Nanobody substitutions against a Nocardioides 4'-phosphopantetheinyl transferase superfamily protein

A phenylalanine on a target helix, touched by three binder side chains in the starting model, was the most distinctive residue of this site. The target was a 4'-phosphopantetheinyl transferase superfamily protein from Nocardioides, and the binder was a nanobody, numbered here sequentially along its chain. All structures and binding changes were computed, not measured, with a prediction model scoring each variant's interface.

Target sequence: MSLPLRELAHALLREELGARSVGRLCPRCGSAAHGRPYAVGATARVSISYATDLVAVAWAEGPVGIDVEDVGPPVDGRPRAEFSVAEALFKAGAEVPVAPLPLPPAYVGAVAGEQVSWRLAGLGARAGRSR

Starting nanobody: QVQLVESGGGLVQPGGSLRLSCVASGFTFNPGILEIMGWFRQAPGKEREGLSRIGGPSGSYTSYSDSVKGRFTISRDNAKNTVYLQMNSLKPEDTAVYYCARWELNIVTGTVRLYWGQGTQVTVSS

In silico complex, binder last:
């Protein structure tokens, strides 16, 4: 992931959730070196996904997942958008609603969760100027 | 009626290996359905943790959580309707009930069905 994209993601989560910081937490071993994103000082669950020059963040009180990817060739004969849906659902780990994200043409993605909120941030003039 | 049955759990020493199997039945091929199968685990008092998934008609879509990447390998045998999880370099922290899961995404309607197996116990202890 790009360091500026990581900084954008963390700034969004601090702003939207009032989090003091954003880290990772393995729910199994407590390690901060891996595991899913965790917003310190907030109760919401979070999910983050990176593509070239784009980051997506999502949050919800319950299970949540988000996935963004660069447009590319089909995987196993299916559009990548279908696998973004699958990836978002896997990250949520529960049967929750899933919807495609409204993304610039260079990307595909999806968000999964009950009453989920999400934001996008980009680098460069055309992808990220609306932030 | 879709059924998922896990097997291959048991007691193993740290550093050992196990291969879990998940036999799926009760579904029919439908090109309008994208299926993804995967493995989760849950230790007592912990949240269920997603480990790996495999999808697509040929099983070429695979992904792993960071906690198991490099140690666990998911694979599939379509002729047997079976998904496997090869678990190597096992640690006491891998002790959990392991669940097979299947997502069926209807690509026309956008609806999702989720099925769980009953689980198989894996215990890593000397």

At the start, binder L34 and I36 in CDR1 and Y61 in CDR2 surrounded that phenylalanine, F83. CDR3 lay across target E82, V85 and L89, while CDR1 and CDR2 formed hydrogen bonds to the target loop carrying D76 and R78. Each step was built on and compared with the reference, meaning the best design so far.

1. S60K in CDR2 raised predicted affinity and became the reference. The serine had grazed target V75 and D76, and the lysine grazed only V75, so local contacts did not explain the gain. Changes elsewhere may have contributed, including a salt bridge from binder D66 to target R24 and a backbone hydrogen bond between binder L114 and target E95.

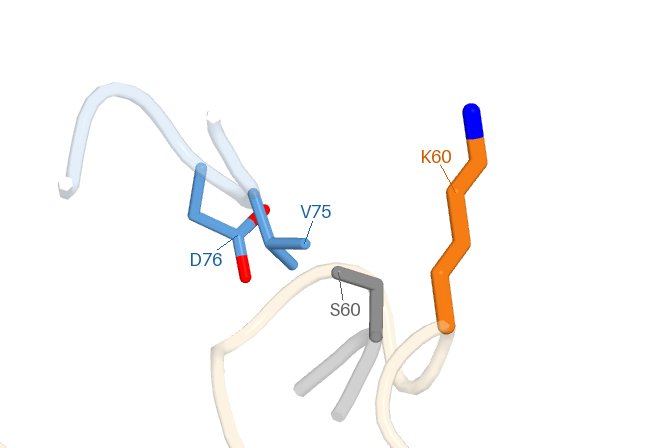
S60K beside target V75 and D76, with the old side chain in gray, the new one in orange and target residues in blue. The close-ups each come from a single predicted structure, whose polar contacts are dashed; some don't hold up in repeat predictions, and the text doesn't count them.

2. W103F in CDR3 left computed binding about the same and was not kept. Both rings rested against target L89, F90 and G93, suggesting that the smaller aromatic was enough to cover this nonpolar patch.

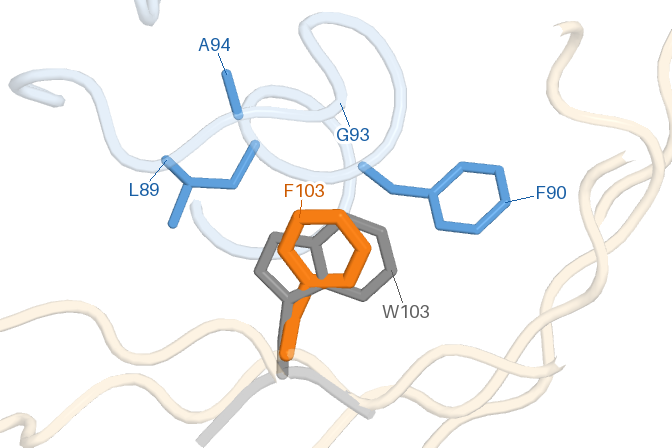
W103F with target L89, F90, G93 and A94.

3. G110L in CDR3 was predicted to bind more tightly and was carried forward. Glycine had made no consistent contact, whereas leucine lightly touched target V85, V98 and P100. Nearby, binder V112 gained contact with target E95. The leucine probably helped by extending nonpolar coverage to where the target's helix met a strand.

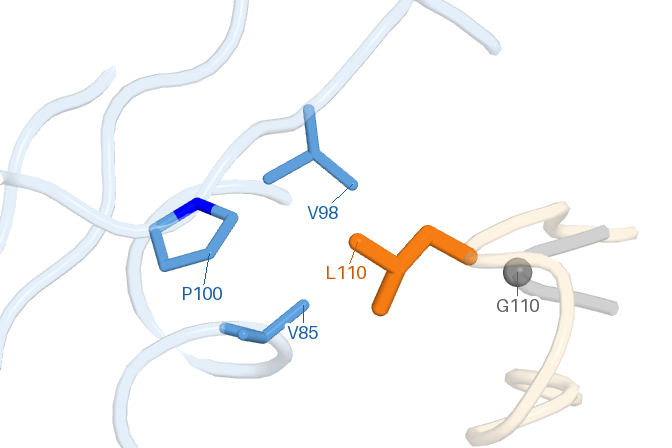
G110L with target V85, V98 and P100.

4. L34I in CDR1 was far inferior by the score and was dropped. Leucine had lain against target R78, E82 and F83, but isoleucine kept only the first two, and binder I33 lost its backbone hydrogen bond to R78. Isoleucine branches closer to the backbone, a shape that may have kept it from reaching the F83 ring.

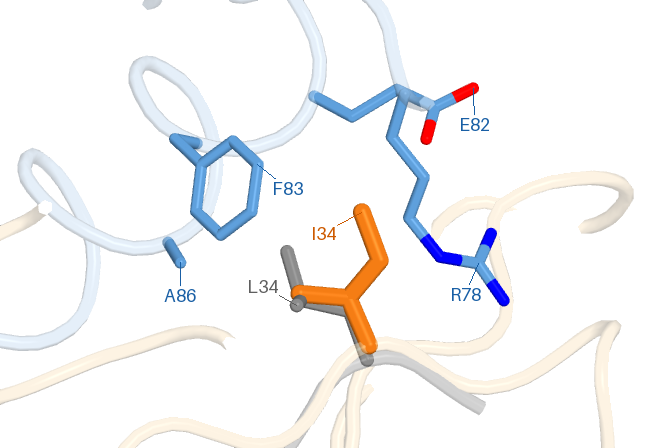
L34I with target R78, E82, F83 and A86.

5. With W103F and L105I together in CDR3, computed binding went up, and both entered the reference. Binder F103 held target L89 and F90 but gave up G93 and A94. Position 105 shifted from target V85 and A86 to A86 and L89, while binder L110 settled onto V85. The three side chains may have shared the helix surface better this way. W103F had been neutral before L110 was present, but L105I was not tested alone, so the gain belonged to the pair.

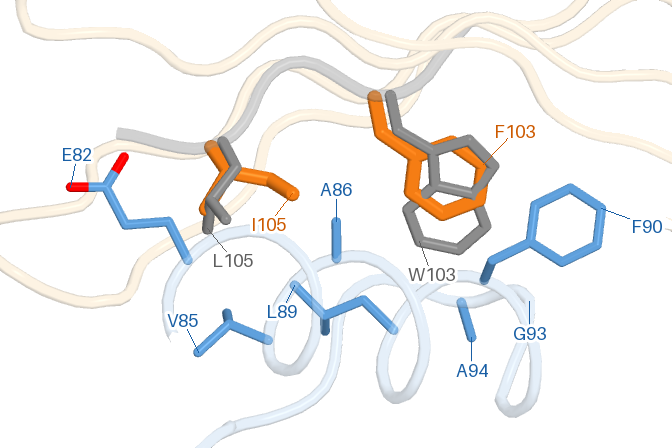
W103F and L105I with target V85, A86, L89, F90 and their neighbors.

6. Y61F in CDR2 with L110G in CDR3 lowered predicted affinity, and the reference stood. Binder F61 still touched target F83 but lacked the hydroxyl that had bonded to target E87. Glycine at 110 gave up target V85, and binder I36 lost contact with F83. Removing the leucine was a plausible cause given step 3, although this variant did not separate the two substitutions.

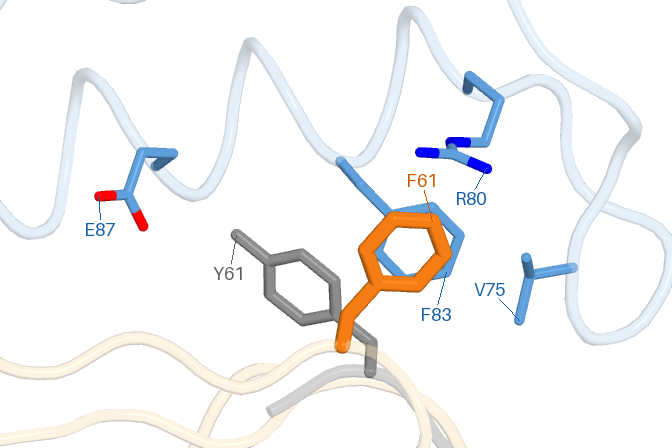
Y61F with target V75, R80, F83 and E87.

7. I36M in CDR1 with I107V in CDR3 was about level by the score, and neither was kept. Methionine retained target A86 but lost F83, while valine met target E82 as isoleucine had. Binder Y61 switched its hydrogen bond from target E87 to E69, suggesting some freedom in how this part of the site was engaged.

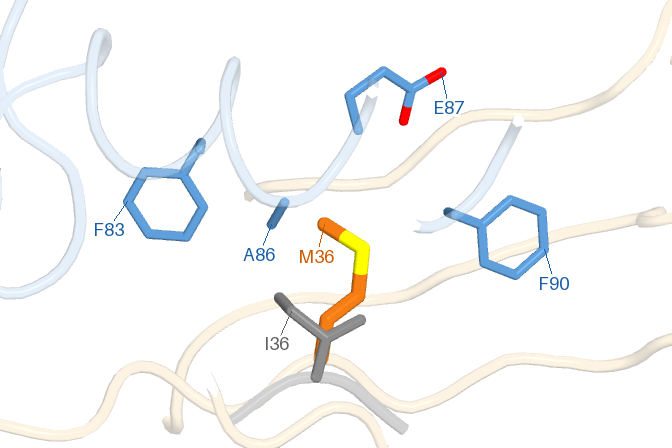
I36M with target F83, A86, E87 and F90.

8. P31Y in CDR1 with Y61A in CDR2 left predicted affinity essentially unchanged and was set aside. Alanine still touched target F83 but could not bond to E87, and binder positions 31 and 33 both lost their backbone hydrogen bonds to target R78. New backbone hydrogen bonds from binder G59 and K60 to target D76 may have offset these losses.

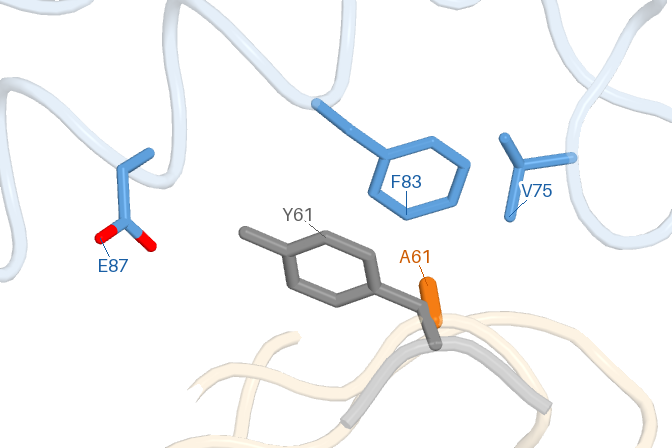
Y61A with target V75, F83 and E87.

9. I33T in CDR1 made no appreciable difference to computed binding, so the reference stayed. Both residues bonded to target R78 through the backbone, which probably explained why a smaller, more polar side chain was tolerated.

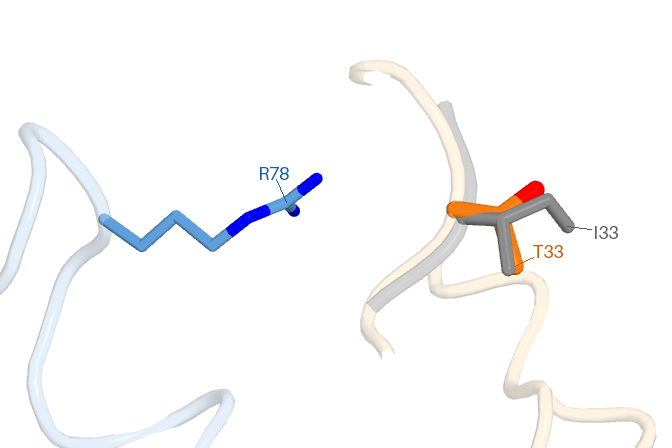
I33T with target R78.

10. The CDR1 pair P31W and I33D was predicted to bind more weakly and was discarded. Both backbone hydrogen bonds to target R78 gave way to glancing contacts, and the aspartate formed no salt bridge with it. Binder L34 also lost R78, binder I36 lost target F83, and binder Y61 lost its bond to target E87. CDR2 gained the same bonds to target D76 as in step 8, so the additional loss of CDR1 packing may have made the difference.

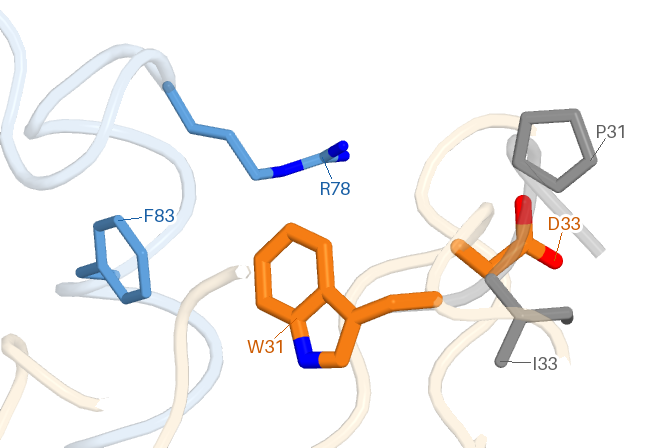
P31W and I33D with target R78 and F83, the old binder overlaid on the new pose.

11. Combining I33T in CDR1 with I107V in CDR3 gave about the same predicted affinity, and the reference was retained. The backbone hydrogen bond to target R78 and the contact with target E82 both survived. Binder position 107 apparently had little need for isoleucine's extra carbon.

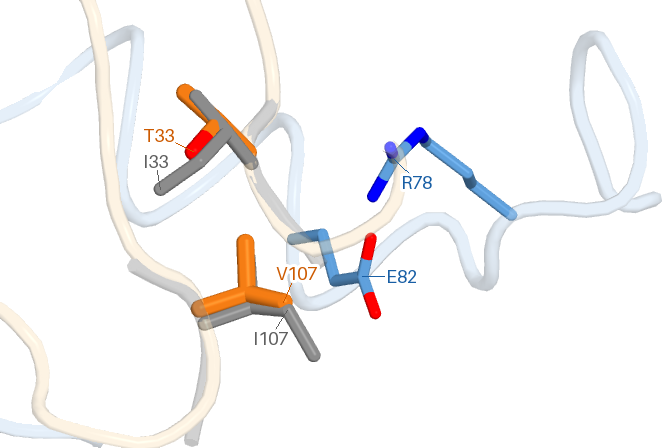
I107V and I33T with target R78 and E82.

12. L34F in CDR1 was comparable by the score and was not adopted. The ring kept target R78, E82 and F83 and also reached A86. CDR1 lost its two backbone hydrogen bonds to R78, while CDR2 gained two to target D76. Set beside step 4, this suggested that reaching F83 mattered more at binder position 34 than matching leucine's size.

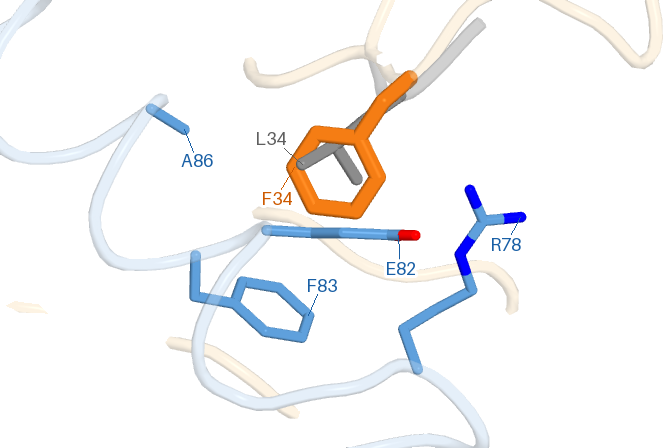
L34F with target R78, E82, F83 and A86.

13. With Y61K in CDR2 and I107Y in CDR3, computed binding went down, and both were dropped. Lysine touched target V75 and F83 and traded the hydrogen bond to E87 for a salt bridge with E69, but it also came close to the positive charge of target R80. Binder Y107 still lay against target E82. Either charge repulsion at 61 or extra bulk at 107 could have been responsible.

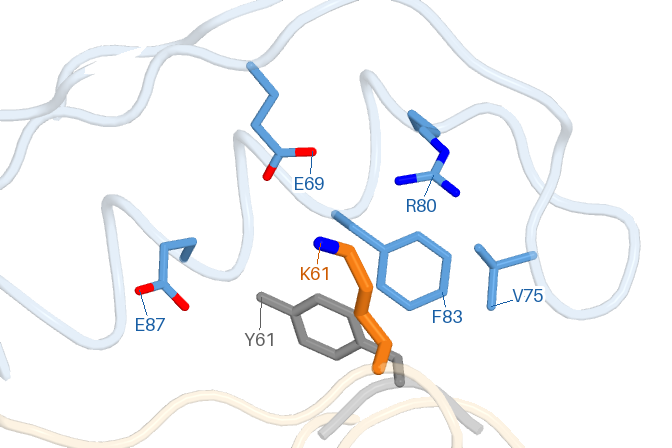
Y61K with target E69, V75, R80, F83 and E87.

14. S58N in CDR2 was predicted to bind about as tightly as the reference and was not kept. Asparagine preserved both of serine's hydrogen bonds to target D76 and added packing against it, while binder G59 and K60 gained backbone bonds to the same residue. Polar groups must shed water to pair up, which may be why the additions brought no net gain.

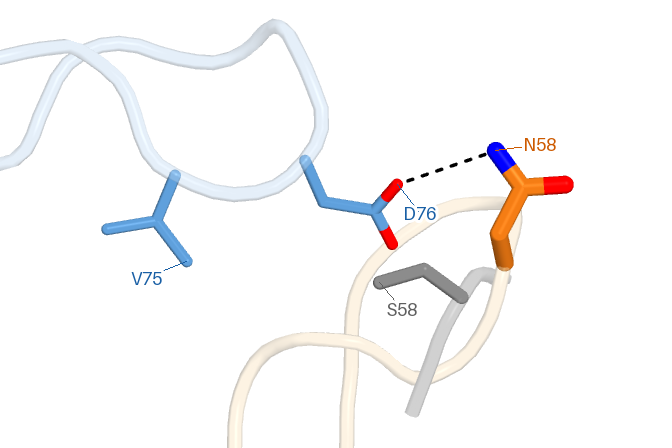
S58N with target V75 and D76.

15. G59R in CDR2 with I105L in CDR3 was inferior by the score, leaving the reference in place. Glycine had brushed target D76, and arginine found no lasting partner. Leucine at 105 moved from target A86 and L89 back to V85, and binder L110 lost its hold there. Competition between the two leucines for V85 would fit step 5, though a cost from the arginine could not be excluded.

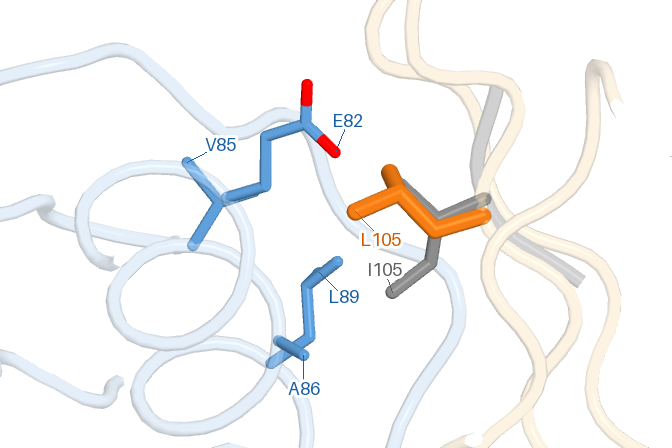
I105L with target E82, V85, A86 and L89.

16. G59N in CDR2 left computed binding roughly where it was and was not carried forward. The faint contact with target D76 disappeared, and binder I36 shifted from target F83 to F90. Glycine therefore seemed dispensable at binder position 59.

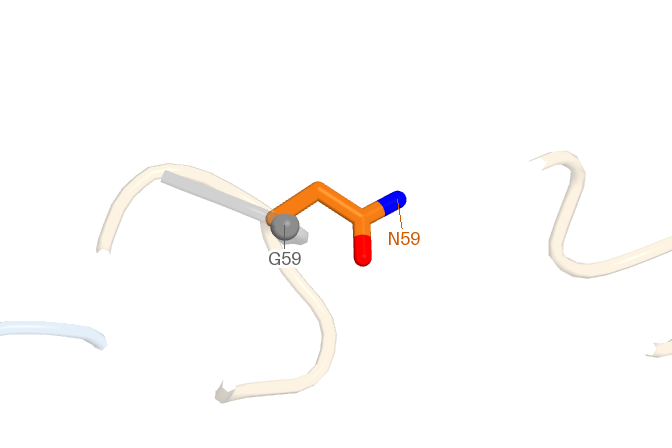
G59N, with no target residue near enough to be drawn.

17. L110D in CDR3 made predicted affinity much lower and was rejected. Leucine had rested on target V85, whereas aspartate only skimmed target V98. With no other contact changing, the likely cause was the loss of hydrophobic packing, together with the cost of placing a charge beside a nonpolar patch.

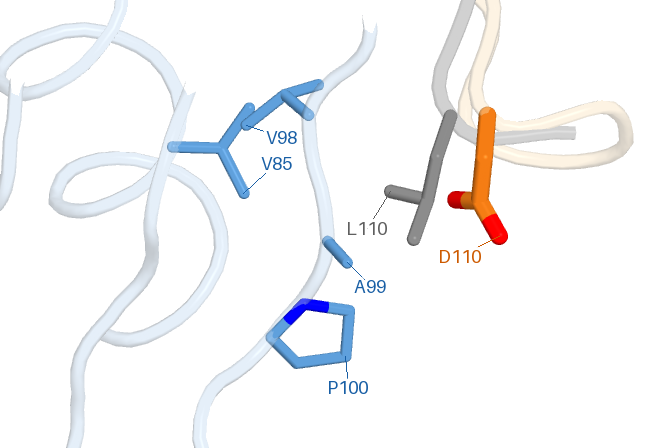
L110D with target V85, V98, A99 and P100.

18. F103W with L110G in CDR3 was predicted to bind far more weakly, and the reference stood. Tryptophan kept target L89 and F90, but glycine left target V85, and binder V112 lost target E95. This drop exceeded that of step 6, which also removed L110. Tryptophan may therefore have fitted less well alongside binder I105, although its own contacts showed no defect.

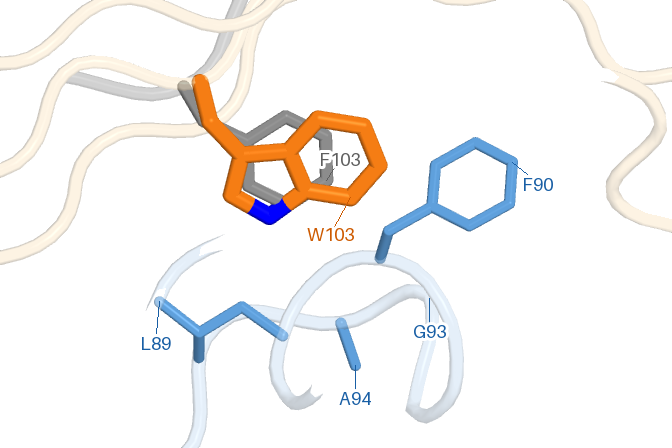
F103W with target L89, F90, G93 and A94.

The best design overall came from step 5 and carried S60K, W103F, L105I and G110L. Its predicted affinity was far higher than that of the start, and its interface was modelled with confidence.

Final nanobody: QVQLVESGGGLVQPGGSLRLSCVASGFTFNPGILEIMGWFRQAPGKEREGLSRIGGPSGKYTSYSDSVKGRFTISRDNAKNTVYLQMNSLKPEDTAVYYCARFEINIVTLTVRLYWGQGTQVTVSS

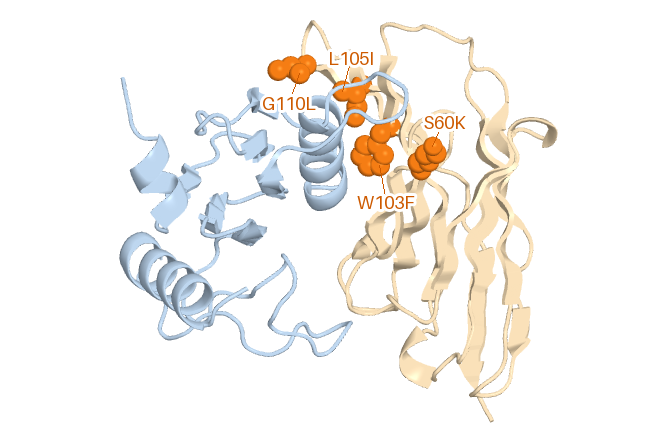
The whole final complex, with the target in pale blue, the binder in pale orange and the side chains that differ from the start as orange spheres.

The predictions favored hydrophobic coverage of the target helix from F83 to F90. The clearest preferences were leucine at binder position 110, against target V85, and leucine or phenylalanine at binder position 34, reaching target F83. Binder F103 and I105 were favored as a pair over target A86, L89 and F90. Lysine was preferred to serine at binder position 60, without a clear local reason.

Around this core, the best model paired binder R53 with target E87 and binder E47 with target R36, and laid binder F40 on target F90, though none of these was varied. Binder positions 33, 58, 59 and 107 accepted modest changes, and extra hydrogen bonds to target D76 brought no evident benefit. The predictions argued most strongly against aspartate at binder position 110 and isoleucine at 34, and consistently against glycine at 110. They also disfavored P31W with I33D, Y61K with I107Y, and G59R with I105L, each tested only as a pair.